Nanobody design against a Campylobacterales toxin: side-chain chemistry at a mixed interface

The target is a toxin protein from Campylobacterales, and the binder is a nanobody, a single antibody domain of 117 residues. The chemical problem is that the target site is mixed. A strand offers greasy and aromatic side chains beside an acidic one, a loop adds a proline and another acid, and a helix brings several positive charges close to an isoleucine and a tyrosine. A binder has to bury the greasy parts without leaving charges badly matched. All the structures and binding results discussed here are computed; none has been measured.

Target sequence: MITYGKEKNELLKQSRGIGFEEIIAAIDAGKVLDVYDHPDQVNYSGQKIYVVEALEYVYLIPFICNEEGIFLKTIIPSRKAKKIYKGDTNV

Starting binder sequence: QVQLQESGGGLVQAGGSLRLSCAASGSDITFLYEGWYRQAPGKQRELVAVIMEDDTSYADSVKGRFTISRDNAKNTVYLQMDSLRPEDTAVYYCNAFYSRGGGVDYWGQGTQVTVSS

Co-folded model of the target and the binder:
């Protein structure tokens, strides 16, 4: 089960042109390129980050995972992640 | 081999400002995010600031006074430190994170910041 904040979703659509609906669709389509634990940060203890390809770009999706499901925190468009994971797509 | 080099530390009076820099060298690697940590004598290393793309996060003790930024052309991360207090005295460490392969953290050697009252 994947959930998210509805108010945050509306802000993201306005500010970044993408919402959690597109991210969830990409996850369901097997477009998770990687997952890593957040570094041991006081503010981010227990959080993980999906690297997701959606809408021909790459996004970082911080989330919390527990036994009841996954809660998505935000959507970060990432030029650096696109370079790291997708690089030159002609190769 | 990746090496991070901090600079800009020093002695400053309370209320003053310093700007720390962290330059990466030794390999053409793209870091997913960078940060600054600090460690005062006898204390554990603590997070000061993190930058990931346009998102920034700060320790509560420095919010409103410190600003992290990045110059991608110079491959350099900055920490602008304003309104410095004696309790900001510490060794400041640059950190950078490469995400593939389960993730690798790189650390600089540290630069001393001393704030006199």
């Amino acid at each position: 089960m994947i959930t998210y904040g509805k108010e945050k979703n509306e802000l993201l659509k306005q500010s970044r042109g993408i919402g959690f609906e597109e991210i969830i669709a990409a996850i369901d389509a097997g477009k998770v390129l990687d997952v890593y634990d957040h570094p041991d940060q006081v503010n981010y203890s227990g959080q993980k980050i999906y690297v997701v390809e959606a809408l021909e770009y790459v996004y970082l999706i911080p989330f919390i995972c527990n036994e009841e499901g996954i809660f998505l925190k935000t959507i970060i468009p990432s030029r650096k992640a696109k370079k790291i994971y997708k690089g030159d797509t002609n190769v | 081999q990746v090496q991070l080099q901090e600079s800009g530390g020093g002695l400053v009076q309370a209320g003053g400002s310093l700007r720390l820099s962290c330059a990466a060298s030794g390999s053409d690697i793209t870091f997913l995010y960078e940060g600054w940590y600090r460690q005062a004598p006898g204390k554990q290393r603590e997070l000061v600031a993190v930058i990931m793309e346009d998102d920034t996060s700060y320790a509560d003790s420095v919010k409103g006074r410190f600003t992290i930024s990045r110059d991608n052309a110079k491959n350099t991360v900055y920490l602008q430190m304003d309104s410095l207090r004696p309790e900001d005295t510490a060794v400041y460490y640059c950190n950078a994170f490469y995400s593939r392969g389960g993730g690798v953290d790189y650390w600089g050697q540290g630069t001393q910041v001393t704030v006199s009252s």

Residues are numbered sequentially along each chain, not by an antibody scheme. In the starting model, the binder's CDR1 places Leu32 against target Tyr36, Leu60, Ala81 and Ile84, while binder Glu34 forms a salt bridge with target Lys80. In CDR2, binder Glu53 hydrogen-bonds to target Ser78. In CDR3, binder Tyr98 rests on target Ile84. Each candidate below is compared with the parent, the best design so far.

Put simply, serine 99 to aspartate, in CDR3, is predicted to make this binder stick to the target much less tightly. The parent stays. Binder Ser99 hydrogen-bonds to target Tyr85, but with Asp99 the model no longer places the binder with confidence. A likely reason is that a full negative charge is a poor substitute for a small neutral hydroxyl here.

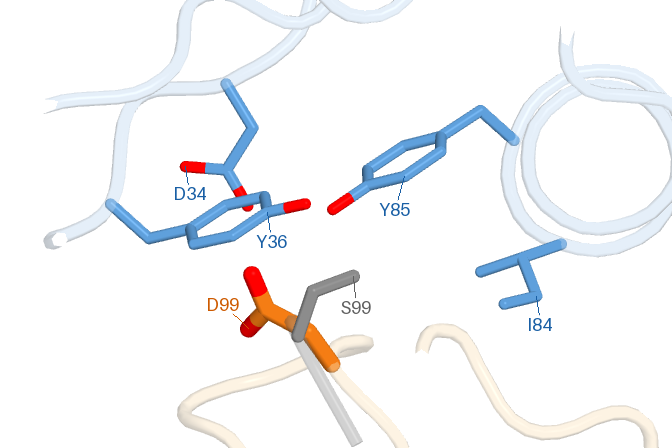
Close-up of serine 99 to aspartate, with the old side chain in gray, the new one in orange and target residues Asp34, Tyr36, Ile84 and Tyr85 in blue. Only one of the repeated predictions is pictured each time, with dashes for its possible hydrogen bonds; a bond that most other predictions lack is treated as absent in the text.

The model suggests that serine 57 to aspartate, in CDR2, leaves affinity for the target about where it was, so the parent is kept. Binder Ser57 touches target Tyr44. Asp57 instead hydrogen-bonds to target Tyr57 and to the backbone of target Ser78 and Arg79, and also packs against Tyr57, Pro77 and Arg79. The whole binder sits differently, however, so this is not a local swap, and the longer contact list earns no predicted gain.

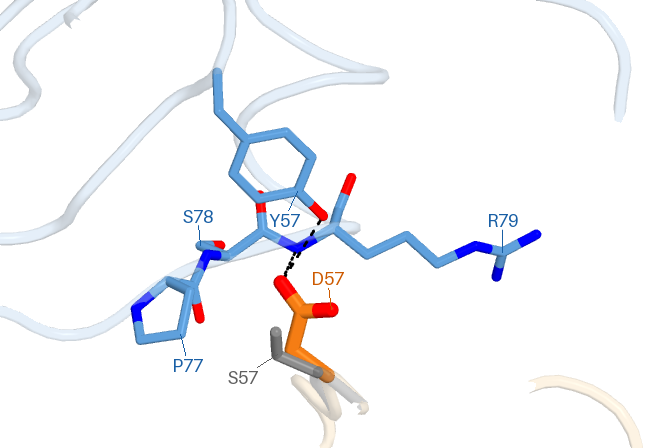
Close-up of serine 57 to aspartate, with the old binder laid onto the new pose and target residues Tyr57, Pro77, Ser78 and Arg79 drawn.

Tyrosine 98 to arginine, in CDR3, may render the binder, relative to the parent, more potent at binding the target, by the model's estimate. It becomes the new parent. Both side chains pack on target Ile84, perhaps because the long carbon chain of arginine can cover a greasy neighbor much as a ring does. Elsewhere, binder Thr30 gains target Lys83 and binder Leu32 gains target Tyr85, but Leu32 and Met52 lose target Leu60, and the Glu34 salt bridge to target Lys80 disappears. These contacts do not clearly explain the gain.

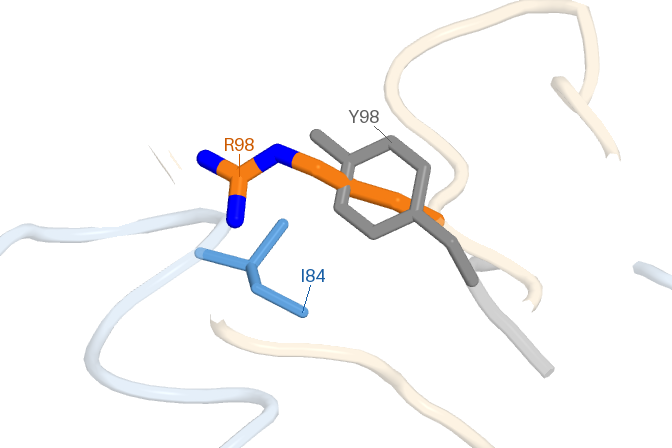
Close-up of tyrosine 98 to arginine, with target residue Ile84 drawn.

Applied to this binder, arginine 100 to lysine, in CDR3, is predicted to be roughly neutral for binding the target, and the parent is unchanged. Both side chains only graze target Asp34, Ile84 and Tyr85. Elsewhere, binder Asn72 picks up a hydrogen bond to target Lys80. The even result fits a swap that keeps the positive charge at a lightly used position.

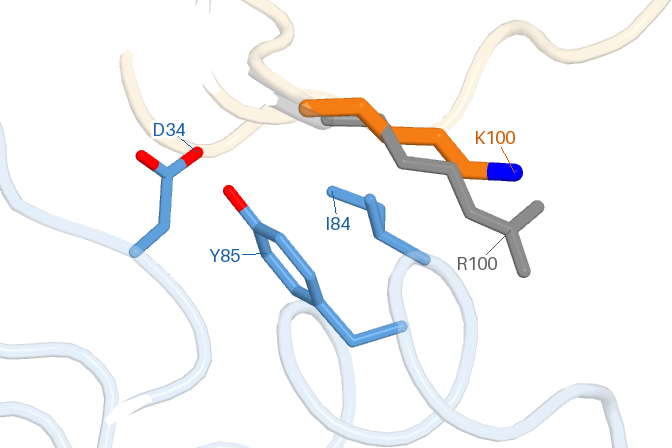
Close-up of arginine 100 to lysine, with target residues Asp34, Ile84 and Tyr85 drawn.

Put simply, tyrosine 33 to methionine, in CDR1, is expected to make this binder stick to the target far less tightly, and it is not carried forward. Binder Tyr33 packs on target Tyr36 and Pro39; Met33 keeps only Pro39. Nearby, binder Leu32 also loses target Tyr85. Methionine is greasy but has no aromatic ring, and that ring probably matters beside a tyrosine and a proline.

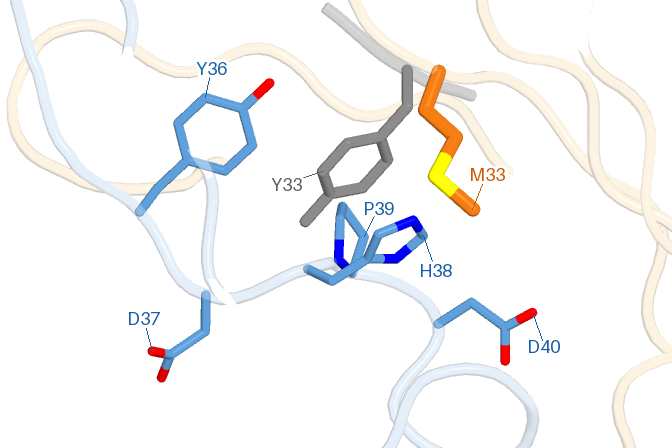
Close-up of tyrosine 33 to methionine, with target residues Tyr36, Asp37, His38, Pro39 and Asp40 drawn.

The model suggests that leucine 32 to methionine, in CDR1, leaves affinity for the target lower than before, so the parent holds. Met32 keeps every partner of Leu32: target Tyr36, Ala81, Ile84 and Tyr85. The only listed loss is between binder Thr30 and target Lys83. The contacts therefore do not account for the drop, though methionine's greater flexibility may contribute.

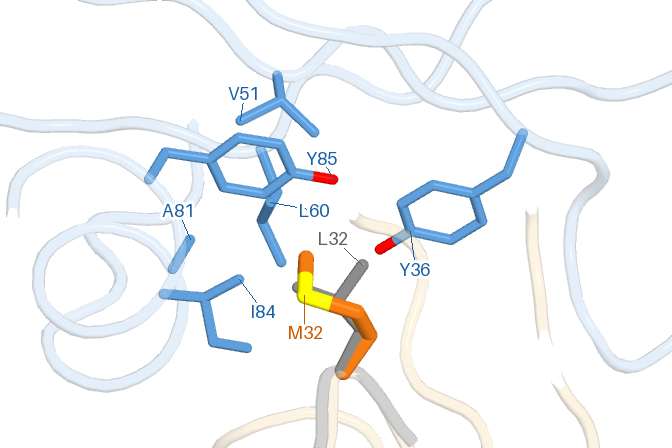
Close-up of leucine 32 to methionine, with target residues Tyr36, Val51, Leu60, Ala81, Ile84 and Tyr85 drawn.

Leucine 32 to glutamine, at the same position, may render the binder, relative to the parent, about equally potent at binding the target, according to the model. The parent remains. Gln32 still packs on target Tyr36 and Ile84, gives up Ala81, and hydrogen-bonds to target Tyr85 where leucine packed. The backbone of binder Phe31 gains a hydrogen bond to target Lys80 and binder Met52 reaches target Pro39, while binder Thr30 loses target Lys83. The new polar contacts may offset the lost greasy ones.

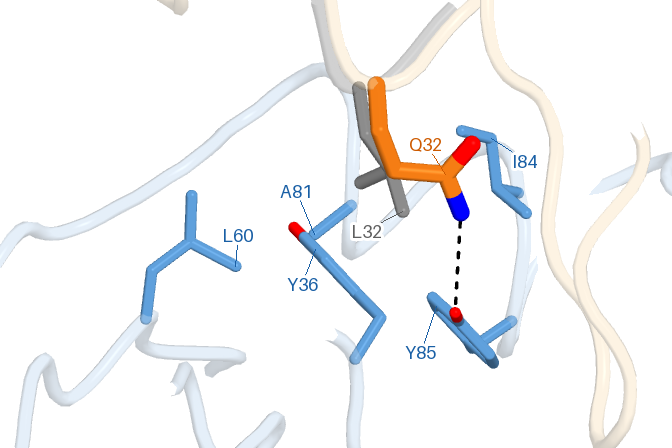
Close-up of leucine 32 to glutamine, with target residues Tyr36, Leu60, Ala81, Ile84 and Tyr85 drawn.

Applied to this binder, glycine 101 to arginine, in CDR3, is predicted to be beneficial for binding the target, and it becomes the new parent. The backbone at position 101 hydrogen-bonds to target Asp34 both before and after, and the new side chain adds packing on target Tyr85. Binder Met52 also moves from target Ile49 to His38 and Pro39. Glycine has no side chain to offer, so the added reach of arginine is a plausible source of the gain.

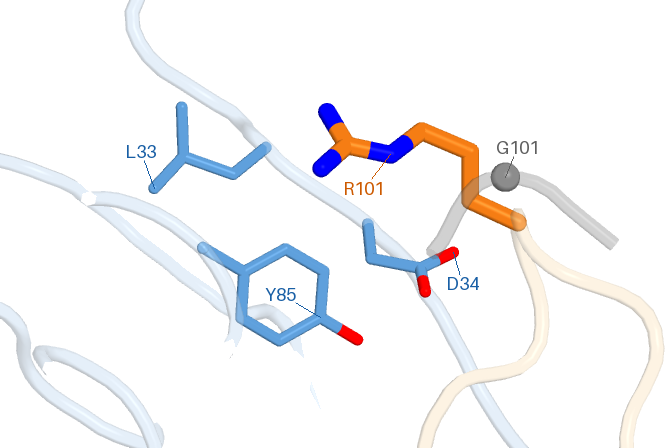
Close-up of glycine 101 to arginine, with target residues Leu33, Asp34 and Tyr85 drawn.

Put simply, arginine 100 to serine, in CDR3, is predicted to make this binder stick to the target about as before, so the parent does not change. The backbone hydrogen bond from position 100 to target Asp34 survives, and the serine side chain adds hydrogen bonds to Asp34 and to the backbone of target Val35. Losing a positive charge near an acid may cancel that benefit.

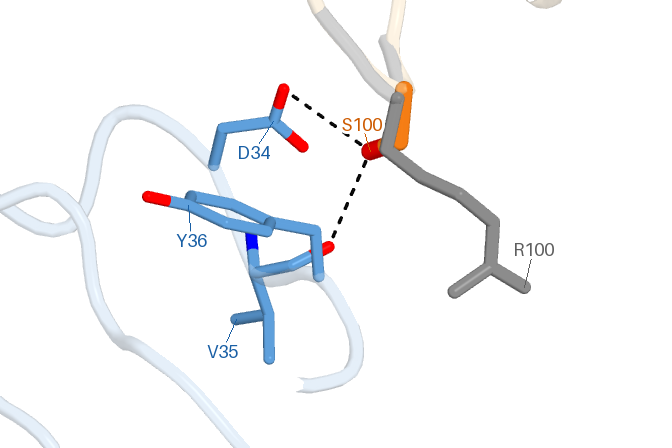
Close-up of arginine 100 to serine, with target residues Asp34, Val35 and Tyr36 drawn.

The next candidate combines threonine 30 to valine in CDR1 with arginine 100 to serine and valine 104 to asparagine in CDR3. The model suggests that the set leaves affinity for the target higher than before, and all three mutations enter the new parent. Val30 packs on target Lys80 and Ile84 but drops Lys83. Ser100 keeps its backbone hydrogen bond to target Asp34, and position 104 has no steady target contact with either residue. Since serine 100 alone is predicted to be neutral, the gain may come from the other two or from the combination; nothing here separates them.

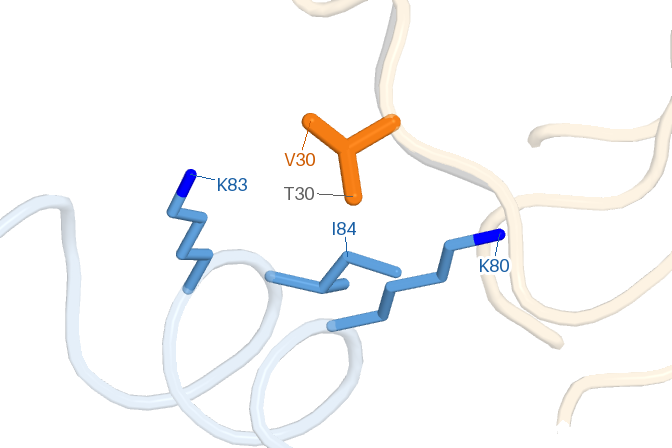
Close-up of threonine 30 to valine, with target residues Lys80, Lys83 and Ile84 drawn.

Valine 30 to phenylalanine, in CDR1, may render the binder, relative to the parent, less potent at binding the target, as modelled. The parent stays in place. Phe30 keeps target Ile84 but trades Lys80 for Lys83. Binder Met52 leaves target His38 and Pro39 for Tyr36 and Ile49, and binder Glu53 exchanges target Lys80 for Ile76. The larger ring may be too bulky for this spot.

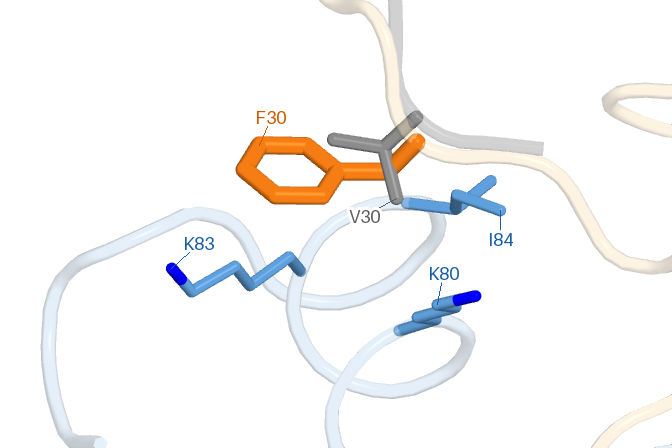
Close-up of valine 30 to phenylalanine, with target residues Lys80, Lys83 and Ile84 drawn.

Applied to this binder, glutamate 53 to arginine, in CDR2, is predicted to be strongly detrimental to binding the target, and the parent is retained. Binder Glu53 hydrogen-bonds to target Ser78 and packs on Ser78 and Lys80. With Arg53, the model finds no placement it trusts. The mutation puts a positive charge where the target is already positive, so repulsion is a likely cause.

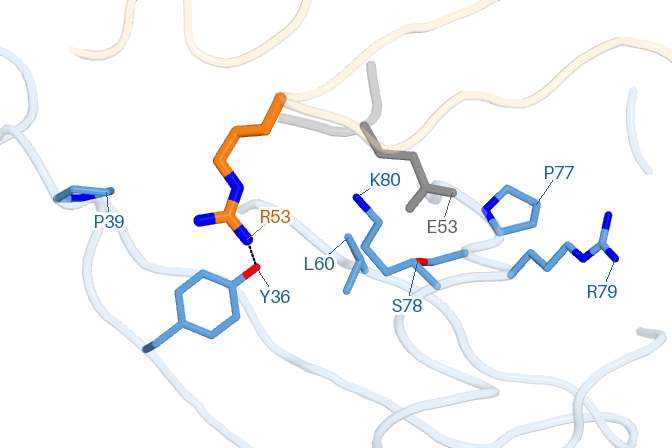
Close-up of glutamate 53 to arginine, with target residues Tyr36, Pro39, Leu60, Pro77, Ser78, Arg79 and Lys80 drawn.

Another candidate joins phenylalanine 31 to valine in CDR1 with phenylalanine 97 to tyrosine and arginine 101 to lysine in CDR3. Put simply, the trio is predicted to make this binder stick to the target much less tightly, and the parent is kept. Position 31 grazes target Lys80 and Ile84 either way, and position 97 packs on target Tyr36 either way. At 101 the change is clear: the arginine side chain hydrogen-bonds to the backbone of target Val32 and Leu33 and packs on Leu33 and Asp34, whereas lysine only brushes Asp34, and the backbone hydrogen bond to Asp34 is gone. Binder Met52 and Glu53 shift as well. Lysine shares arginine's charge but has fewer hydrogen-bonding groups, which may matter, yet the three effects cannot be separated.

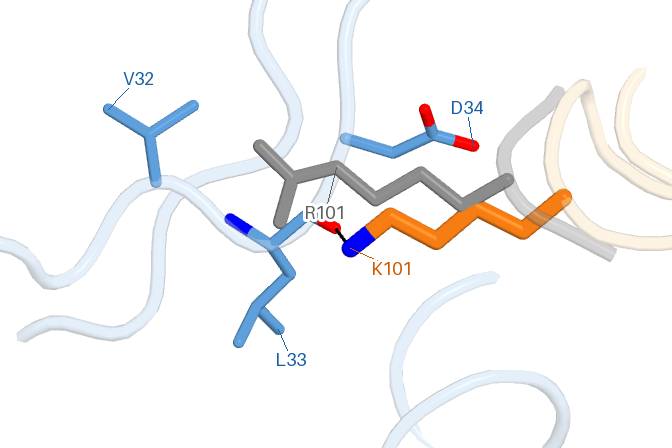
Close-up of arginine 101 to lysine, with target residues Val32, Leu33 and Asp34 drawn.

The model suggests that serine 99 to alanine, in CDR3, leaves affinity for the target much lower than before, so the parent stands. Binder Ser99 packs on target Tyr85; Ala99 instead makes a backbone hydrogen bond to it. Binder Met52 moves from target His38 and Pro39 to Tyr36 and Ile49, and binder Glu53 loses target Lys80. Alanine is similar in size but lacks the hydroxyl, which suggests that this small polar group is useful here.

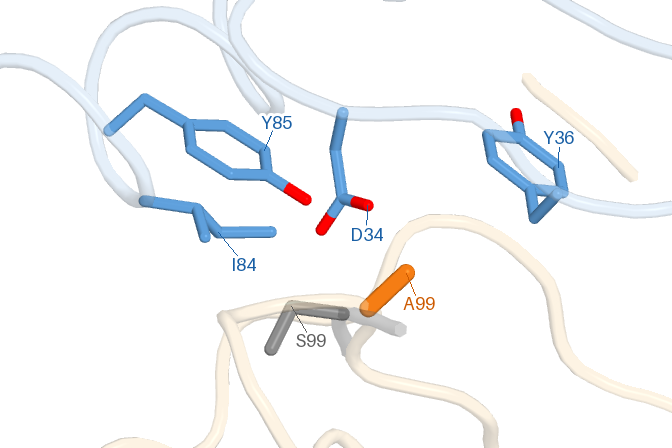
Close-up of serine 99 to alanine, with target residues Asp34, Tyr36, Ile84 and Tyr85 drawn.

Phenylalanine 31 to isoleucine, in CDR1, may render the binder, relative to the parent, far less potent at binding the target, in the model's view. The parent is unchanged. Phe31 only grazes target Lys80 and Ile84, and Ile31 grazes Lys80 alone. Binder Leu32 gains target Lys80 and the side chain of binder Ser100 gains a hydrogen bond to target Asp34, but binder Arg101 loses its backbone hydrogen bond to Asp34. So large a drop is not explained by such light contact; the aromatic ring may help hold the loop in shape.

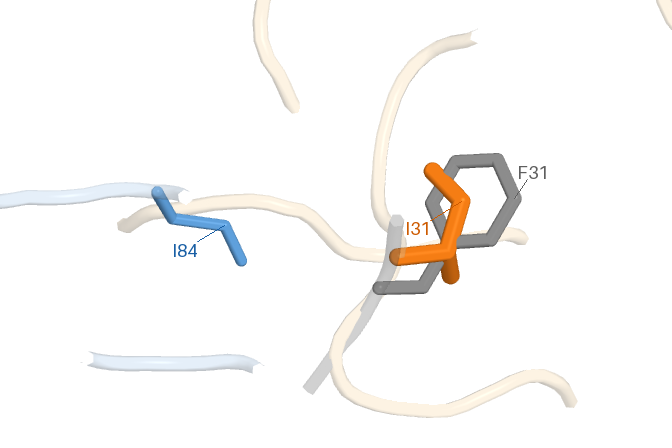
Close-up of phenylalanine 31 to isoleucine, with target residue Ile84 drawn.

Applied to this binder, leucine 32 to isoleucine, in CDR1, is predicted to be detrimental to binding the target, and the parent is kept. Ile32 still packs on target Tyr36, Ala81 and Ile84 but loses Tyr85. Binder Met52 again trades target His38 and Pro39 for Tyr36 and Ile49, and binder Glu53 trades Lys80 for Ile76. Isoleucine is as greasy as leucine but differently branched, so shape is the probable issue.

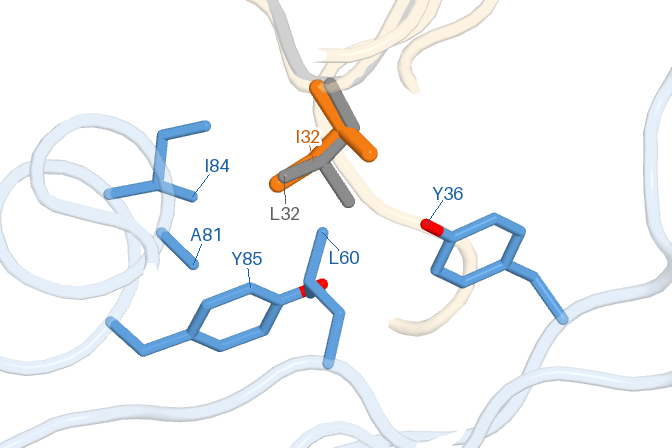
Close-up of leucine 32 to isoleucine, with target residues Tyr36, Leu60, Ala81, Ile84 and Tyr85 drawn.

The best design overall is therefore the parent that carries valine 30, arginine 98, serine 100, arginine 101 and asparagine 104. It is predicted to bind far better than the starting design.

Final binder sequence: QVQLQESGGGLVQAGGSLRLSCAASGSDIVFLYEGWYRQAPGKQRELVAVIMEDDTSYADSVKGRFTISRDNAKNTVYLQMDSLRPEDTAVYYCNAFRSSRGGNDYWGQGTQVTVSS

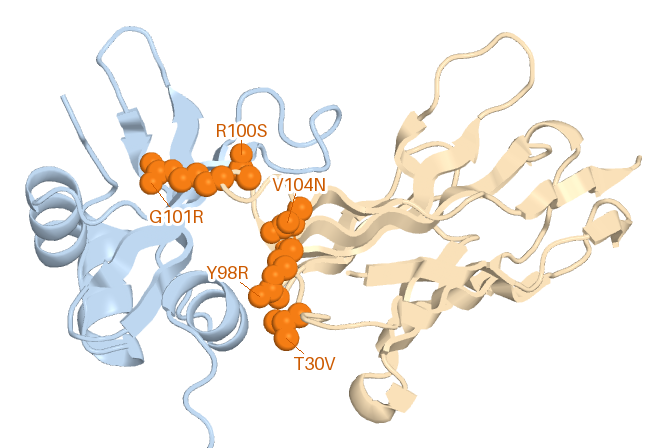
The whole final complex, with the target in pale blue, the binder in pale orange and the side chains that differ from the start shown as orange spheres.

What does this target want from a binder? In CDR1, the predictions favor an aromatic residue at 33, against target Tyr36 and Pro39, and phenylalanine at 31, even though it hardly touches the target. Position 32 favors leucine; glutamine is tolerated, while methionine and isoleucine cost affinity, so greasiness alone is not enough. At 30, valine is preferred to phenylalanine, but its advantage over threonine is not isolated.

In CDR2, keep glutamate at 53, facing target Ser78 and Lys80, and avoid a positive charge there. In CDR3, keep serine at 99 beside target Tyr85, since both a charged and a hydroxyl-free replacement are predicted to do badly. Arginine is favored at 98 over tyrosine, and at 101 over glycine; lysine at 101 looks doubtful but was tested only in company. Position 100 is forgiving, with arginine, lysine and serine nearly equal. The broader lesson is to match shape and charge together, and not to trust a count of contacts alone.